Researcher: The target is an AMMECR1 domain-containing protein from Euphyllophyta.

Target sequence: MVSANKEMVVYCFDTLVSYYNNEEVPPPAFDDGQHPLFVTWKKAVNGGEPRLRGCIGTLEARWLVNGFKDYALNSALRDRRFPPIHAKELPSLECTVSVLTDYETGDNHLDWEVCVSSFWMLPCS

Starting minibinder: QPPLKPITMVLVEPDEETNTAILTLIDEDGNEREVRLPVPSVNDASKNAAEYAREALAIVRAQ

Predicted structure:
């Protein structure tokens, strides 16, 4: 059973960092699978509560590795409601990933199970 | 009767003034539909974005 985890959040951060450095993202530390997914960026300002900075997802199943790569960038750079996230904002970001899994409830109705993981970018020395 | 196309992008925005989640469902052709859903808090909208997206899709399909 696929579950959202810290390694997926790390991969989203690694994707964004690699984008700014014009480098290939390091390999993921989670198992692949086909699922709908969301990537959410929030930003803390002046020590306040984190506020939405970008949130884009898909309701079509994607392979998670390519999907998180694409949607980490979509949510960070291509959410039309916000200017693109700049590299200098990275220390203030929180990332949340969502993975959707289907299951039946026994009455022929499909429900989605959502797993969420959140992580802050750790400061570099 | 509009054709139902795959939803390949969903934008989720909490509205703190009204405690709503504003969802923009974008299909593969770029057509947009907006759904507004009440939420218990703005943090819930972003934390449970996928659950709200599922509900928004169900509403759009019923139209």
């Amino acid at each position: 059973m696929v579950s959202a985890n810290k390694e997926m959040v790390v991969y989203c951060f690694d994707t964004l960092v690699s984008y700014y450095n014009n480098e290939e993202v390091p390999p993921p530390a989670f198992d692949d699978g086909q699922h709908p997914l969301f990537v959410t960026w929030k930003k803390a300002v002046n020590g306040g509560e984190p506020r939405l900075r970008g949130c884009i997802g898909t309701l079509e199943a994607r392979w998670l590795v390519n999907g998180f790569k694409d949607y980490a960038l979509n949510s960070a750079l291509r959410d039309r409601r916000f200017p693109p996230i700049h590299a200098k904002e990275l220390p203030s970001l929180e990332c949340t990933v969502s993975v959707l899994t289907d299951y039946e409830t026994g009455d022929n109705h499909l429900d989605w199970e959502v797993c969420v993981s959140s992580f802050w970018m750790l400061p570099c020395s | 009767q509009p054709p139902l196309k795959p939803i390949t992008m969903v934008l989720v925005e909490p509205d703190e003034e009204t405690n709503t989640a504003i969802l923009t469902l974008i299909d593969e052709d770029g057509n947009e539909r907006e759904v507004r859903l009440p939420v218990p808090s703005v943090n819930d909208a972003s934390k449970n974005a996928a659950e709200y997206a599922r509900e928004a899709l169900a509403i759009v399909r019923a139209q």

Modeller: All structures and changes in binding discussed here are computed predictions, with no measurement to confirm them.

Researcher: The first trial changes the binder's P to L at position 14, E to W at 16 and N to W at 43. What happens?

Modeller: It ranks lower, so the start remains the incumbent. In the starting binder, P14 rests against target L52, E16 forms a salt bridge with target R51, and N43 hydrogen-bonds to target K42. Replacing polar partners with tryptophans may be costly, but the variant has no reliable pose to inspect.

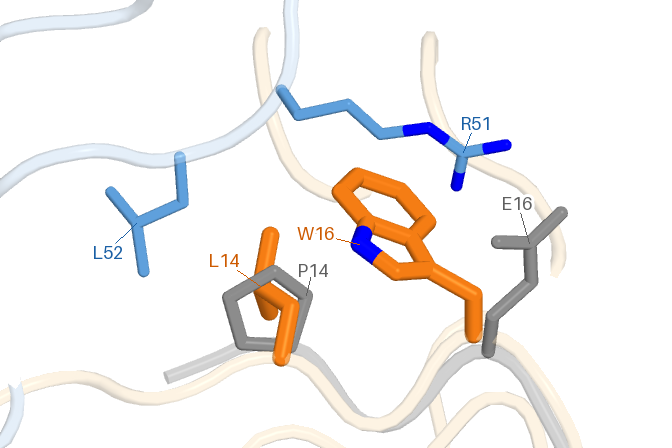
Binder E to W at 16 and P to L at 14 are overlaid on the earlier pose near target R51 and L52, with old side chains gray, new ones orange and target residues blue. Each close-up shows one of several predicted models, with close polar atoms joined by dashes; the description keeps to bonds found in a majority of the models.

Researcher: What about P to R at position 6 with K to D at 47?

Modeller: Predicted affinity rises sharply, and this becomes the incumbent. In the binder's opening loop, R6 keeps proline's contact with target E60 and adds a salt bridge. In its first helix, D47 pairs with target K42, whereas lysine only grazed the target. Both mutations complement a target charge, so either or both could be responsible.

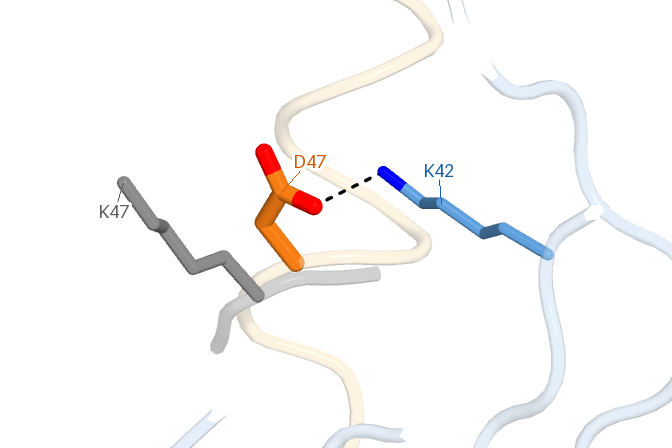
Binder K to D at 47 appears beside target K42.

Researcher: And V to I at position 10 with V to Q at 12?

Modeller: That pair is expected to reduce affinity greatly. Both valines lie in the binder's first strand: V10 contacts target F38 and L59 and pairs its backbone with target G57, while V12 meets target C55. Larger side chains may fit poorly, though the variant's placement is uncertain.

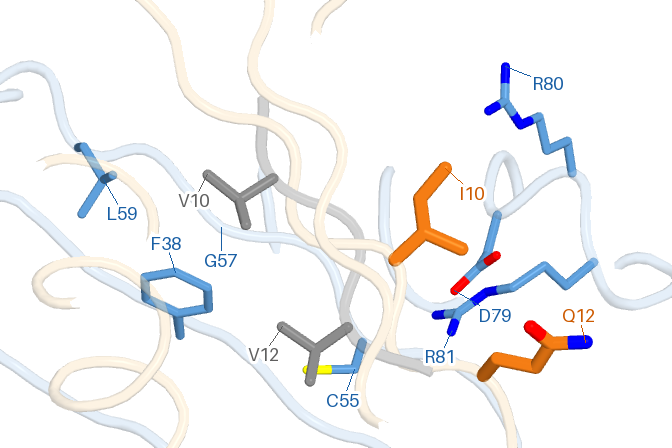
Binder V to I at 10 and V to Q at 12 are overlaid on the earlier pose near target F38, C55 and L59.

Researcher: How do I to V at position 7 and E to D at 13 fare?

Modeller: They are predicted to be harmless, ranking about level with the incumbent, which stays. Binder V7 preserves isoleucine's backbone bonds and its contact with target L59. Binder D13 adds a salt bridge to target R81, without evident benefit.

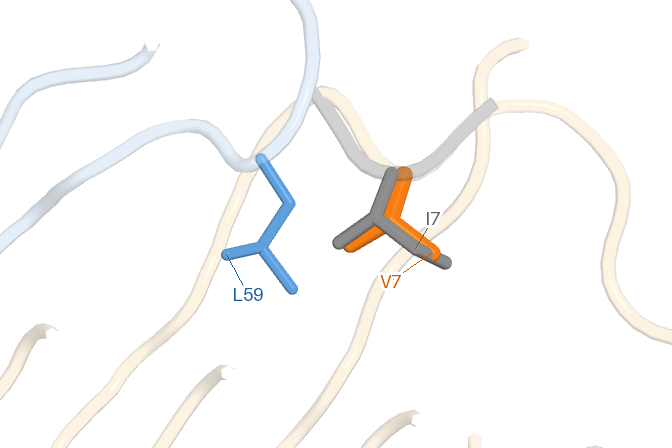
Binder I to V at 7 is shown with target L59.

Researcher: What follows from R to K at position 6, T to K at 8 and A to L at 50?

Modeller: Predicted affinity falls steeply, and no dependable pose emerges. The incumbent's A50, in the second helix, nestles against target F38, L100 and V116. Leucine might crowd that hydrophobic patch, but the new lysines could also contribute.

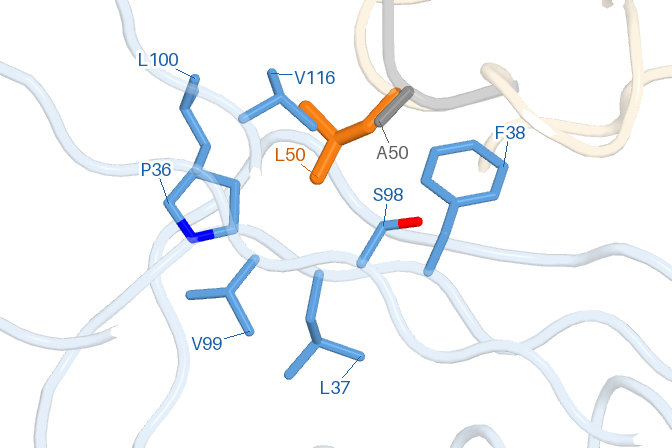
Binder A to L at 50 sits among target F38, L100 and V116.

Researcher: Take R to Y at position 6, L to E at 11 and T to E at 24.

Modeller: This ranks lower. Binder Y6 still touches target E60 but cannot form the salt bridge. Binder E11 stays against target I56 and trades packing for a salt bridge with target R80, while E24, in the binder's second strand, finds no lasting partner. The new charge pair apparently fails to cover the losses.

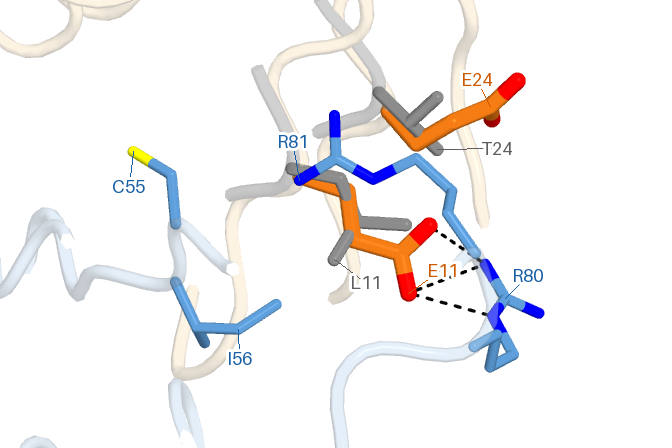
Binder L to E at 11 and T to E at 24 appear with target I56 and R80.

Researcher: What about T to H at position 8, with V to L at both 10 and 12?

Modeller: The combination is predicted to diminish binding severely. All three lie in the binder strand whose backbone bonds to target Y71, G57 and R81. Extra bulk could disturb that close approach, although the complex is too uncertain to tell.

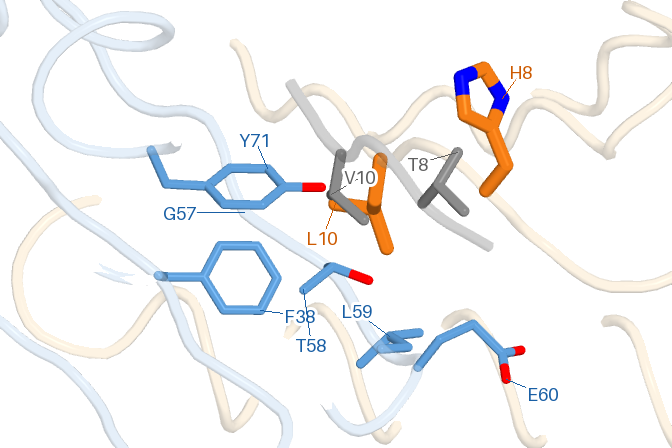
Binder V to L at 10 and T to H at 8 are drawn with target F38, L59 and Y71.

Researcher: Suppose I to V at position 7 and E to D at 13 come with M to E at 9.

Modeller: Predicted affinity falls. The first two were neutral together, which points to position 9. Binder M9 lies against target I56, whereas glutamate hydrogen-bonds to target Y71 instead, and binder V7 loses its backbone bonds. A hydrophobic partner for target I56 seems preferable.

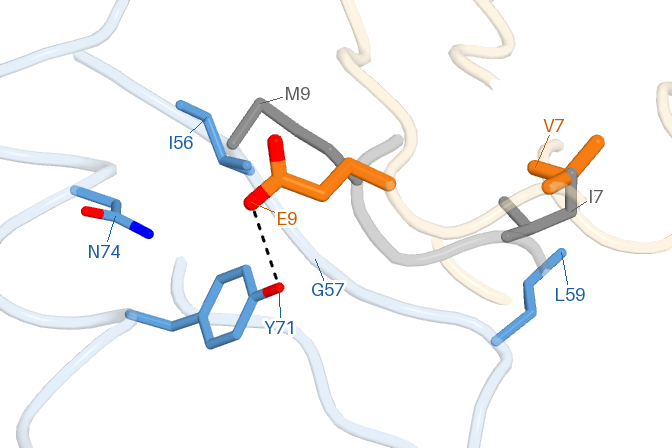
Binder M to E at 9 and I to V at 7 appear near target I56, L59 and Y71.

Researcher: And R to S at position 6, T to Y at 8 and P to I at 14?

Modeller: That ranks far lower. Binder S6 gives up the salt bridge to target E60, and the second helix loses contacts with target V114 and V116. Binder Y8 keeps its backbone bond to target Y71, and I14 still meets target L52. These contacts do not fully explain so large a drop.

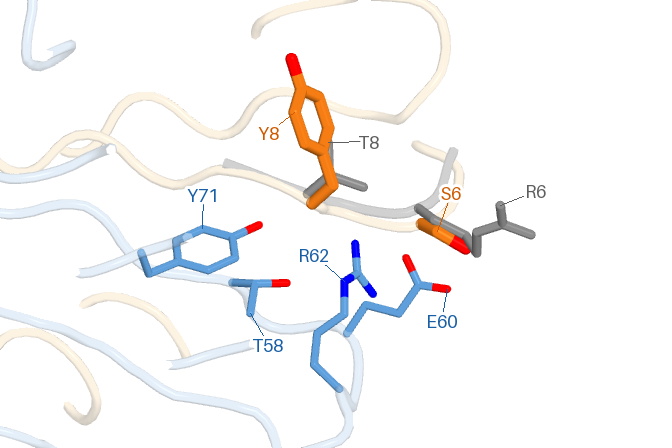
Binder T to Y at 8 and R to S at 6 are shown with target T58, E60 and Y71.

Researcher: How about V to I at position 12, D to A at 47 and A to L at 53?

Modeller: They are predicted to be very harmful, with no trustworthy pose. Alanine cannot reproduce binder D47's salt bridge to target K42. The other mutations enlarge side chains facing target C55, F38 and L59, so crowding may compound the lost charge.

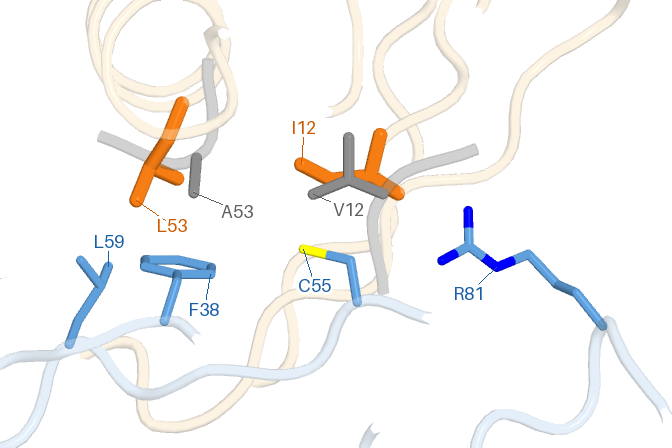
Binder V to I at 12 and A to L at 53 appear beside target F38, C55 and L59.

Researcher: Suppose I to V at position 7 and E to D at 13 come with P to V at 14.

Modeller: This ranks higher, and all three enter the incumbent. Binder D13 again pairs with target R81, but the earlier neutral trial implicates V14, at least in this combination. That valine only brushes target L52, while binder V12 gains contact with target F38 and a backbone bond to target C55. Removing proline's constraint may let the strand settle.

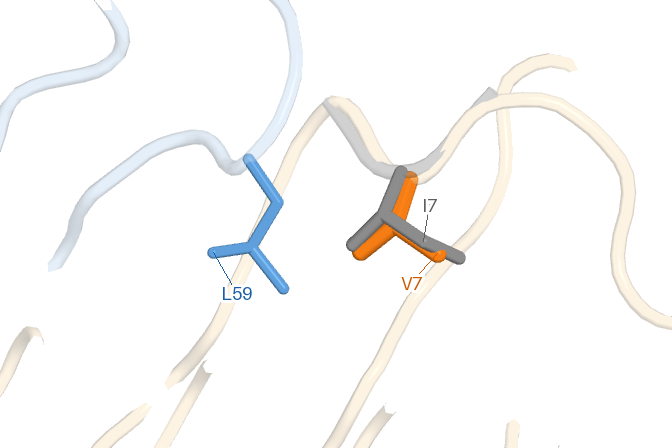
Binder I to V at 7 is drawn beside target L59.

Researcher: What do T to V at position 8, S to L at 46 and A to P at 49 do?

Modeller: They are expected to enhance affinity and are carried forward. Binder L46 trades serine's hydrogen bond to target K42 for packing against K42 and L52, plus a backbone bond to target T40. Binder P49 reaches target C55 and S98 as well as F38. Binder V8 shifts its backbone bond from target Y71 to T58. Broader packing plausibly outweighs the backbone bonds lost at binder V7, though no mutation is isolated.

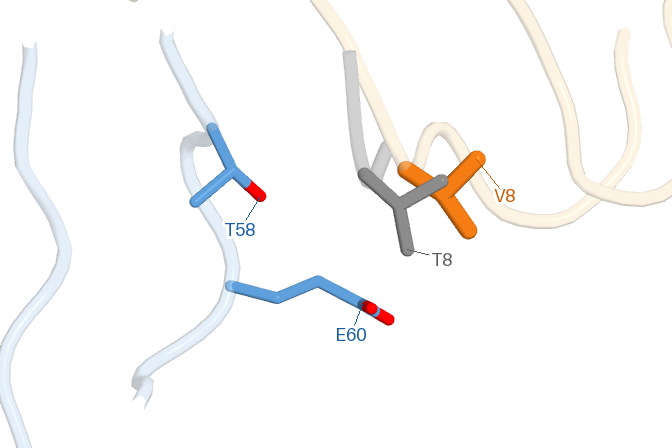
Binder T to V at 8 appears with target T58 and E60.

Researcher: Consider R to G at position 6, D to E at 13 and A to Y at 53.

Modeller: Predicted affinity falls a long way. Binder G6 loses the salt bridge to target E60, while E13 retains the one to target R81. Binder Y53 touches target L59 and L100 but leaves F38. Its ring may displace the helix, since binder P49 also parts from target C55.

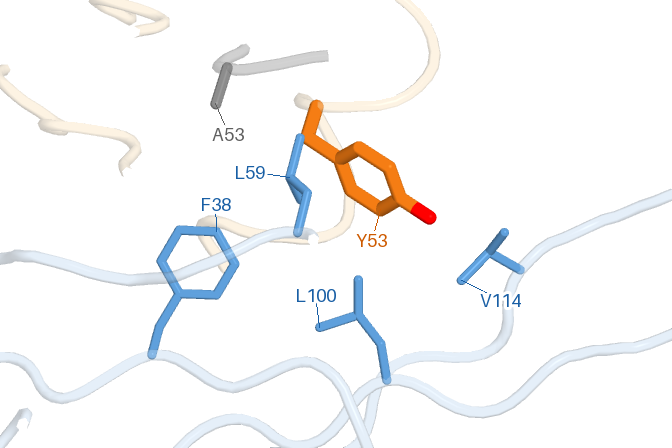
Binder A to Y at 53 is shown among target F38, L59 and L100.

Researcher: And V to Y at position 12, N to D at 43 and L to F at 46?

Modeller: The variant ranks far below the incumbent. Binder Y12 keeps valine's contacts, but D43 lacks asparagine's hydrogen bond to target K42, and binder D47's salt bridge disappears too. Binder F46 loses the backbone bond to target T40. The aromatic rings may unseat the first helix.

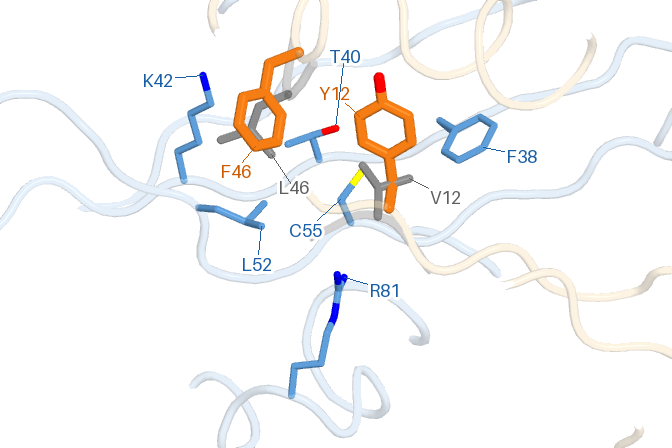
Binder V to Y at 12 and L to F at 46 appear near target F38, K42 and C55.

Researcher: What about V to L at position 12, L to F at 46 and R to Y at 54?

Modeller: These are predicted to diminish binding greatly. Binder Y54 gains packing against target W112, but L12 loses target F38. Binder F46 again lacks the backbone bond to target T40, and binder N43 and D47 both lose their bonds to target K42. The repeated losses cast suspicion on bulk at 12 or 46, without separating them.

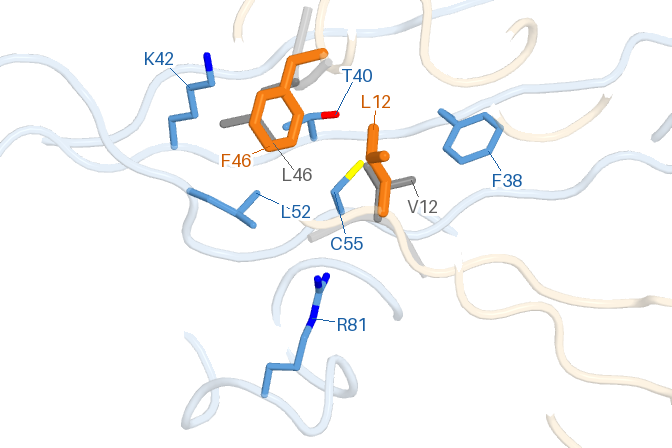
Binder L to F at 46 and V to L at 12 are drawn with target F38, T40 and K42.

Researcher: How do N to W at position 43 and P to L at 49 compare?

Modeller: They rank much lower, and the binder cannot be placed reliably. Tryptophan replaces a polar partner of target K42, and leucine may overfill proline's site against target F38, C55 and S98. Either could be responsible.

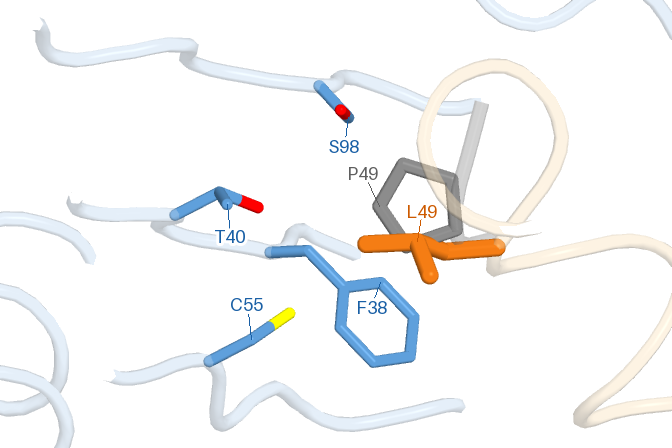
Binder P to L at 49 appears among target F38, C55 and S98.

Researcher: Which design ranks highest overall?

Modeller: The incumbent carrying R6, V7, V8, D13, V14, L46, D47 and P49. It ranks far higher than the start, and its interface is predicted with confidence.

Final sequence: QPPLKRVVMVLVDVDEETNTAILTLIDEDGNEREVRLPVPSVNDALDNPAEYAREALAIVRAQ

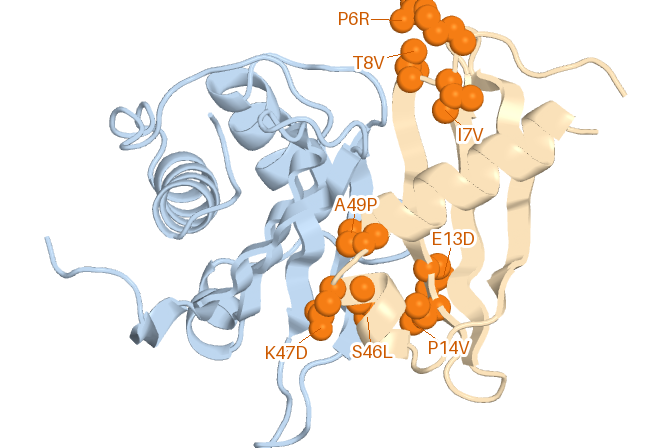
The whole final complex shows the target in pale blue and the binder in pale orange, with side chains that differ from the start as orange spheres.

Researcher: What does this target want from a binder?

Modeller: The predictions favor a first strand that pairs its backbone with target C55 and G57, with valines at binder positions 10 and 12 and hydrophobic M9 and L11 against target I56. Valine is favored over proline at binder position 14, at least alongside V7 and D13.

In the binder's helices, they favor L46 against target K42 and L52, and compact P49, A50 and A53 around target F38. Complementary charges surround this core: binder R6 with target E60, binder D47 with target K42, and acidic binder residues 13, 16 and 32 with target R81, R51 and R80, respectively.

They argue against glutamate at binder position 9, losing the charges at 6 or 47, phenylalanine at 46, and larger side chains at 10, 12, 49, 50 or 53. Most of those warnings come from combined mutations, so the overall pattern is firmer than the verdict on any single position.